Side-chain edits in a minibinder directed at a reverse transcriptase-like protein

The target is a reverse transcriptase-like protein from Micrococcales.

Target sequence: MTRRLTVEADGGSRGNPGVAGYGALVRDTATGVVLAERAEPLGKVSNNVAEYRGLIAGLEAVVRIDPAAEVLVRMDSKLVVEQMSGTWKIKHEDMRRLALQAREVAGTIREAGGRCATSGSPAPRTRTPTPCRTTAWTG

Starting binder sequence: QGLVARVLRPYLESGRRASAKEIFVELIARHAERRLSRESLIRAARANLELKRKGAAILTPELLRPVIRRVDQ

Predicted structure:
Amino acid sequence: MTRRLTVEADGGSRGNPGVAGYGALVRDTATGVVLAERAEPLGKVSNNVAEYRGLIAGLEAVVRIDPAAEVLVRMDSKLVVEQMSGTWKIKHEDMRRLALQAREVAGTIREAGGRCATSGSPAPRTRTPTPCRTTAWTG
Amino acid sequence: QGLVARVLRPYLESGRRASAKEIFVELIARHAERRLSRESLIRAARANLELKRKGAAILTPELLRPVIRRVDQ
């Protein structure tokens, strides 16, 4: 039986860039129980960097809990969601580096028999979440 | 009363509206000033995510009071 986990994450900054941090949690989807939670100050970074750091922290926590889980990522960052699905190009070097980190962690989940998908809304979804892009060894 | 309640009291008493993200960012700044422990920052981050899950992106005094009580406990 595949365990289902939900990652919820948010990041923010005072200014862009500015004093920033993120929060992230992993929830057992069936019971609603929070299994892990993270928050960190990030110094001065952009809003989008903080959002990506939250995503990465959430996915890393999934790997520690159950890397073979079916994972739904719920974030209200349109940029992160669209870049993780591959729909939007990633032109900024900081974003590309962070997206590759996130894809590597998602790849670890996929290699363990799990899967990862993203949703851009914390509200109930009416459509199928989009699979996360993963890092490929040979392209 | 806890530090989180003191930070948020001006918003509650003035009736000033604030987004959950604005409040979380203010608490990050207080942590950087060493006025908020990491454990309290984690509680605040979780409270922000719980409010977003419920669709409460803009906080009113009625929504803030229960959150402050939970974070400061």

All structures and outcomes described here are computed predictions, and none has been tested by experiment.

The first candidate changes the binder by E to Q at position 26, L to Y at position 41 and K to R at position 52. In this variant, predicted recognition of the target is poorer than in the starting design, which remains the incumbent. Q26 gives up a salt bridge to target R14. Y41 rests against target A39, E40 and P41, which leucine only grazes, and hydrogen bonds to the backbone of target Y22, while R52 preserves the salt bridges to target D10 and D76. Added contacts evidently need not improve a design, although the cost cannot be assigned to any one edit.

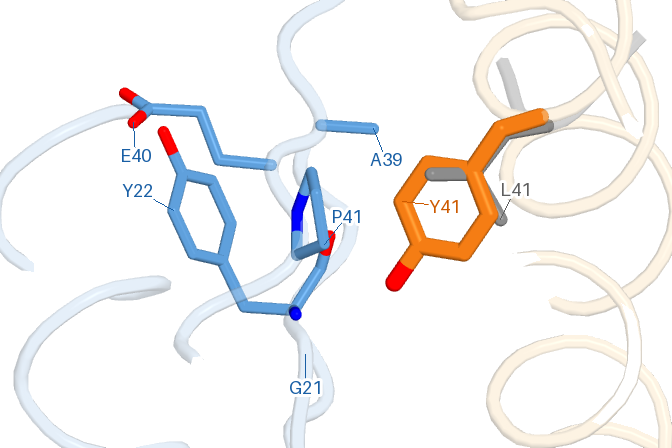
L to Y at position 41 beside target G21, Y22 and A39 to P41, with the old side chain in gray, the new one in orange and target residues in blue. Throughout, dashed lines are the polar contacts of just the one model drawn; a bond that most other predictions lack is treated as absent in the text.

Introduced into the incumbent, N to H at position 48 produces a gain in predicted binding. Both side chains hydrogen bond to target D10, but histidine also lies against it. The ring probably adds a close fit while still satisfying the carboxylate. This candidate becomes the incumbent.

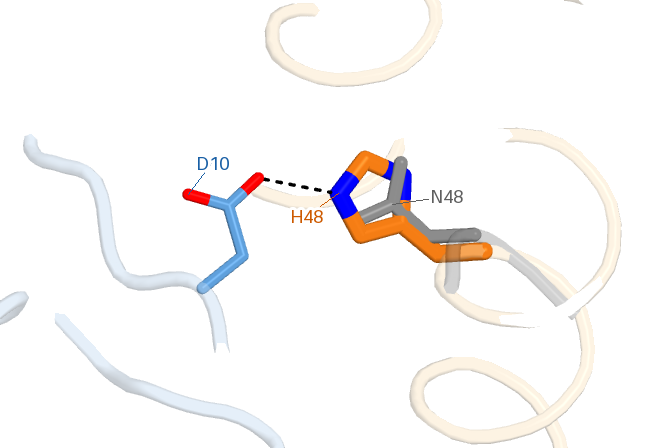
N to H at position 48, with target D10.

For L to F at position 49, the prediction is essentially no difference. Leucine contacts target E8, A9, A24 and L25, and the larger ring extends across these strands to D10 and G23. Binder K52 meanwhile loses its close packing with target D10, which may offset the wider coverage. The edit is not carried forward.

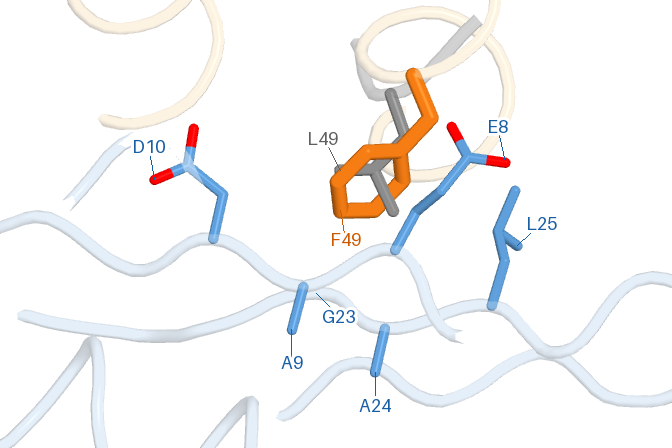
L to F at position 49, with target E8 to D10 and G23 to L25.

The next candidate combines V to A at position 25, E to Q at position 26 and L to F at position 49, and the prediction flags a possible affinity gain. A25 largely withdraws from target G12, S13 and R14, Q26 forfeits the salt bridge to R14, and F49 spreads over the strands as before. Binder F24 shifts from target Y22 onto D10 and G11, and binder I28 reaches target G12. A smaller residue at position 25 may let the second helix settle differently, but similar new contacts arise in the first candidate, so they do not explain the gain by themselves. All three edits enter the incumbent.

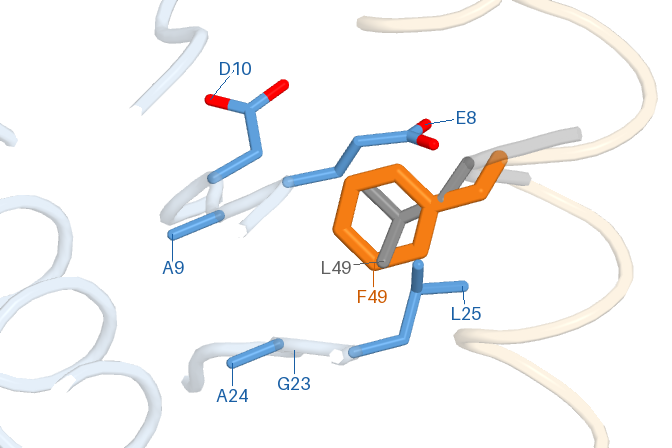
The L to F edit at position 49 of this combination, with target E8 to D10 and G23 to L25.

The joint effect of L to E at position 36 and E to S at position 39 on modelled binding is favorable. Position 36 lies in a binder loop and position 39 in the third helix, and neither makes lasting contact with the target before or after. Elsewhere, binder R53 stops packing against target R27. The contacts offer no clear explanation for the gain, and both edits are carried forward.

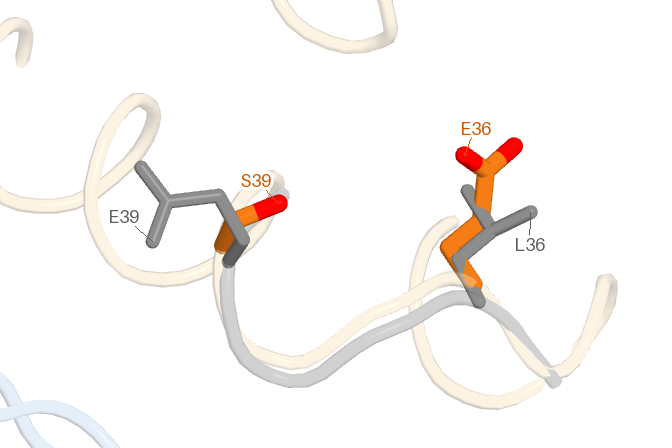
L to E at position 36 and E to S at position 39, with no target residue near enough to be drawn.

In the variant with K to Q at position 21, predicted recognition about equals that of the incumbent. Glutamine loses the salt bridges to target D10 and E51 but keeps the hydrogen bond to the backbone of target G11. The charge therefore seems dispensable here, perhaps because the ion pairs return little more than it costs to strip water from them. The incumbent retains K21.

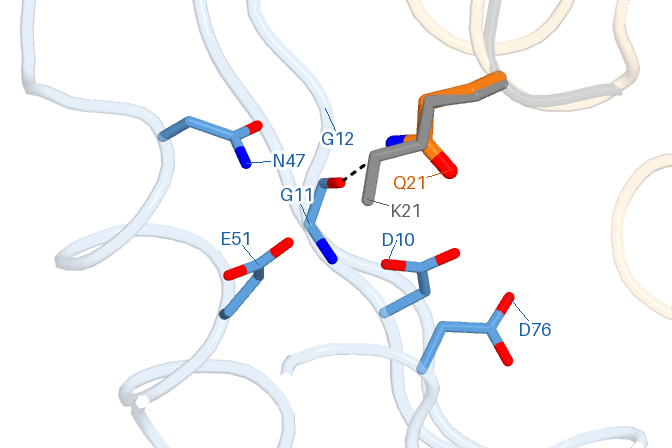
K to Q at position 21, with target D10, G11, G12, N47, E51 and D76.

Introduced together, R to E at position 6 and L to Y at position 41 produce a loss in predicted binding. Position 6, in the first helix, has no persistent target contact with either residue. Y41 again finds the backbone of target Y22, over an A39 to P41 patch that leucine already covers, and binder I42 again loses contact with target E37. This recurrence suggests that tyrosine disturbs its neighbor, though the charge reversal at position 6 could also contribute. Neither edit is kept.

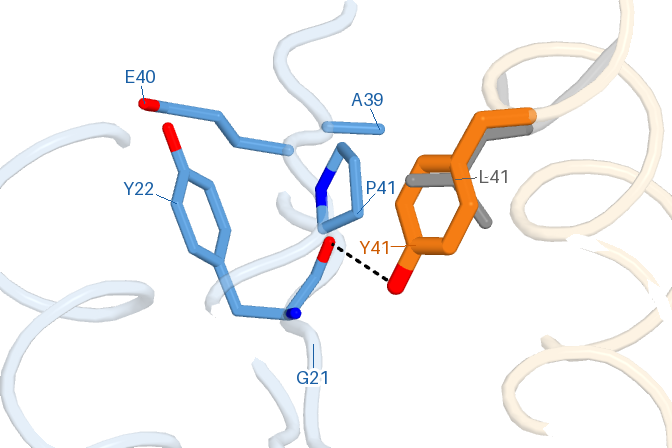
L to Y at position 41, with target G21, Y22, A39, E40 and P41.

For F to H at position 24 with A to Y at position 29, the computed verdict is far worse. H24 leaves the surface that phenylalanine covers at target D10, G11 and G12. Y29 spreads over target G12, S13, R14 and A20, where alanine meets only R14, and binder K21 loses its bonds to target D10, G11 and E51. The second helix appears to be displaced, whether by losing a hydrophobic anchor or by gaining bulk. The incumbent stands.

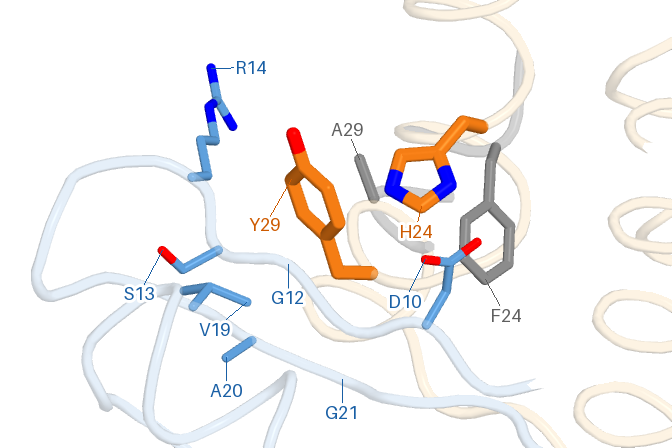
F to H at position 24 and A to Y at position 29, with the old binder laid onto the new pose near target D10, G12 to R14 and V19 to G21.

A candidate bearing A to S at position 45, H to V at position 48 and K to R at position 52 is flagged for a large predicted loss of affinity. Valine cannot replace the hydrogen bond from H48 to target D10. S45, like alanine, only brushes target G23 and A39, and R52 keeps the existing salt bridges, while binder R53 loses its bridge to target E8. Given the earlier gain from histidine, its removal is a likely cause, but serine may share responsibility. The edits are discarded.

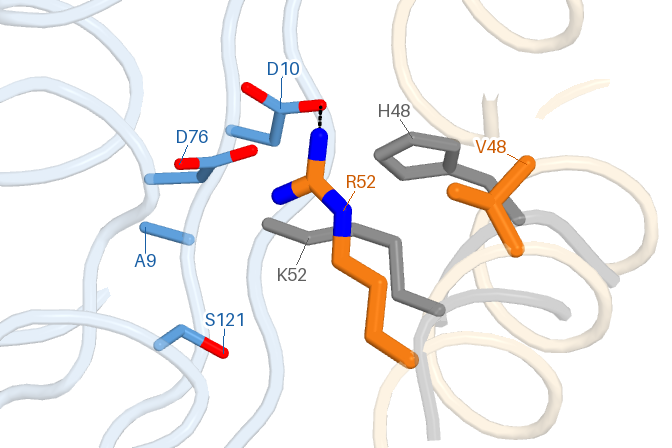
H to V at position 48 and K to R at position 52, with target A9, D10, D76 and S121.

The effect of I to V at position 28 with F to L at position 49 on predicted binding is detrimental. V28 still contacts target A20 and G21 but no longer reaches G12, and L49 uncovers target D10 and G23. Glycines leave the target backbone exposed, and the smaller side chains plausibly cover it less well. Their separate contributions are unresolved, and the incumbent keeps I28 and F49.

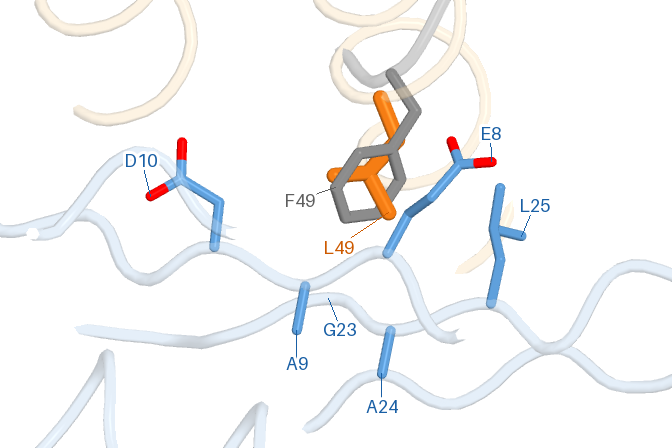
F to L at position 49, with target E8 to D10 and G23 to L25.

In the variant with K to H at both position 21 and position 52, modelled recognition is far poorer than in the incumbent. H21 only skims target D10 and G11, while H52 hydrogen bonds to target D76 and the backbone of S121. Histidine is shorter than lysine and mostly uncharged, and the salt bridges from both positions disappear. The acidic cluster of target D10, E51 and D76 probably needs some positive charge opposite it, and both lysines stay.

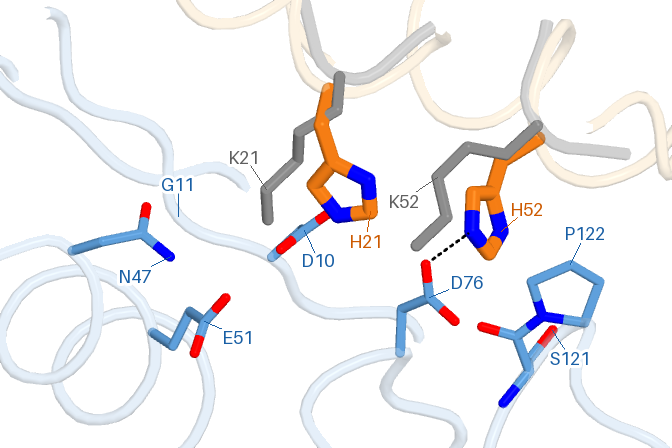
K to H at positions 21 and 52, with target D10, G11, E51, D76 and S121.

Placed in the incumbent, I to S at position 28 and A to S at position 45 produce a large loss in expected binding. S28 scarcely meets target A20 and G21 and leaves G12 altogether. S45 makes only glancing contacts, and binder R53 again loses its bridge to target E8. Lost hydrophobic packing at position 28 is a plausible cause, as is a hydroxyl left without a partner at position 45. Neither edit is adopted.

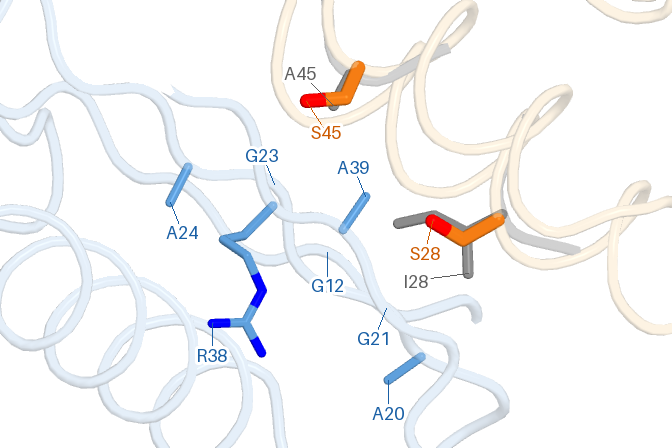
I to S at position 28 and A to S at position 45, with target G12, A20, G21, G23, A24, R38 and A39.

For K to H at position 52 alone, the prediction is worse, and the incumbent is unchanged. Histidine lies against target D76, S121 and P122, which apparently does not compensate for the lost salt bridges to D10 and D76. The loss is smaller than with both lysines replaced, implying that H21 adds a cost in that pair. Unlike Q21, it also gives up the hydrogen bond to target G11.

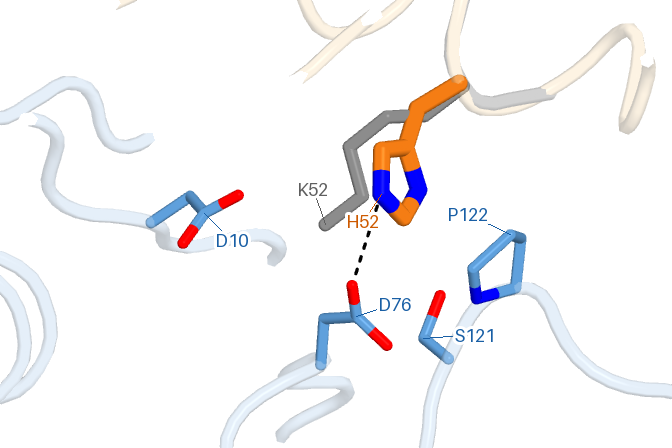
K to H at position 52, with target D10, D76, S121 and P122.

The combination of F to Y at position 24, Q to M at position 26 and I to F at position 42 is flagged for a possible loss of predicted affinity. Y24 hydrogen bonds to the backbone of target G23 and stays on G11, but leaves D10 and G12. M26 lacks the hydrogen bond that Q26 makes to target R14 in the incumbent, while F42 extends from target E37 to R38 and A39. The new hydroxyl may pull the ring at position 24 out of place, although no candidate isolates this edit. All three are set aside.

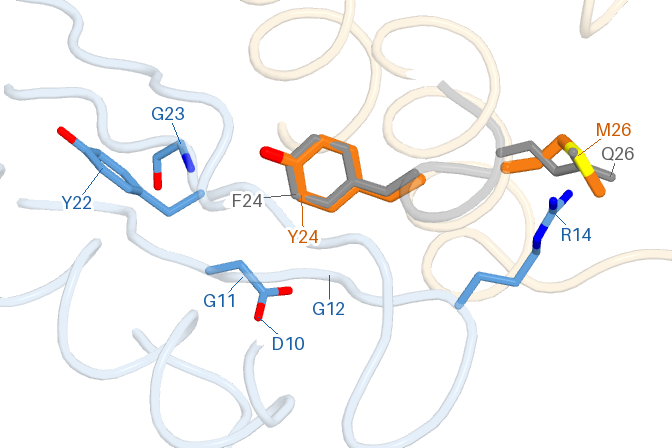
F to Y at position 24 and Q to M at position 26, with target D10 to G12, R14, Y22 and G23.

The effect of K to R at position 52 alone on computed binding is about neutral. Arginine keeps the salt bridges to target D10 and D76 and adds hydrogen bonds to target S121 and the backbones of A9 and R74. A positive charge on a long side chain seems to be what matters, which also suggests that the earlier losses involving R52 stem from the accompanying edits. K52 is retained.

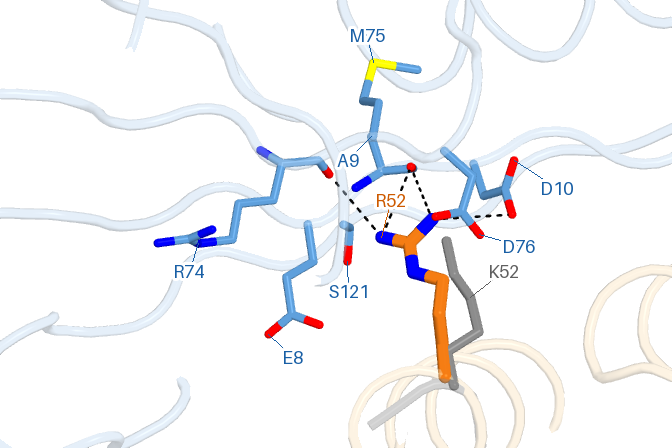
K to R at position 52, with target E8 to D10, R74 to D76 and S121.

In the variant with R to I at position 53, predicted recognition is poorer than in the incumbent. Isoleucine removes a positive charge from beside target R27, but it also removes the salt bridge to target E8 and hardly reaches either residue. The attraction presumably outweighs the repulsion, and R53 stays.

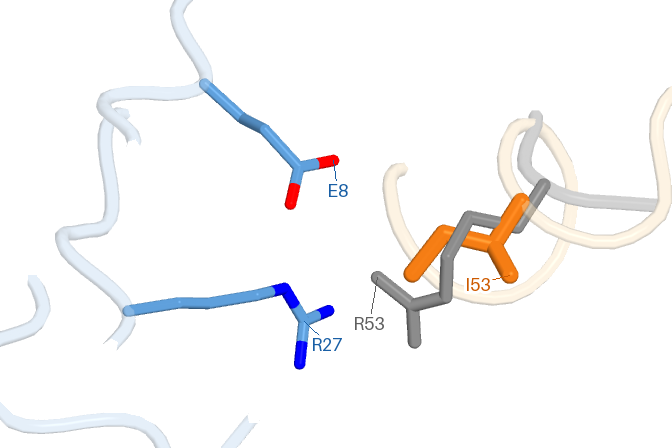
R to I at position 53, with target E8 and R27.

The best design overall is thus the incumbent established by the fifth candidate. It differs from the start in carrying A25, Q26, E36, S39, H48 and F49, and is predicted to be far better, with a confidently modelled interface.

Final binder sequence: QGLVARVLRPYLESGRRASAKEIFAQLIARHAERRESRSSLIRAARAHFELKRKGAAILTPELLRPVIRRVDQ

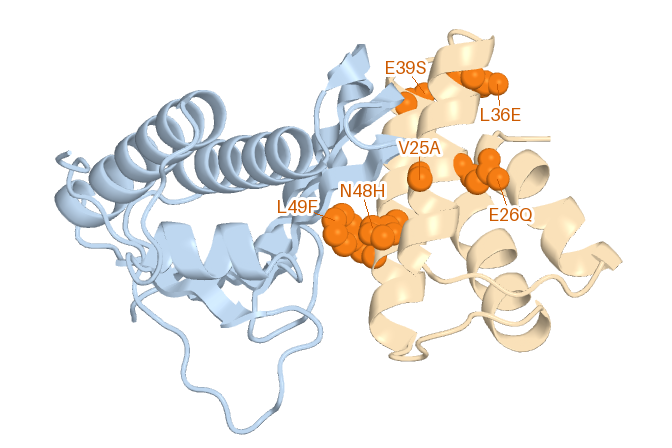
The whole final complex, with the target in pale blue, the binder in pale orange and the side chains that differ from the start as orange spheres.

The predictions favor a binder that pairs with the target's acidic residues and covers its glycine-rich strands with hydrophobic side chains. On the third helix, this means histidine at position 48 for target D10, lysine or arginine at 52 for target D10 and D76, and arginine at 53 for target E8. On the second helix, position 21 accepts lysine or glutamine, both of which reach the backbone of target G11. Binder F24, I28 and F49 supply the hydrophobic cover, although support for them comes from combined edits, and F49 is neutral alone and favored in company with A25 and Q26. Away from the interface, binder E36 and S39 are favored as a pair.

The predictions disfavor trading the salt bridges at positions 52 and 53 for shorter, uncharged side chains. With less certainty, because the edits occur in groups, they also argue against histidine at 21, histidine or tyrosine at 24, smaller residues at 28, tyrosine at 29 or 41, serine at 45 and valine at 48. Preserving the interactions around target D10 and the packing on the neighboring strands appears to count for more than adding contacts.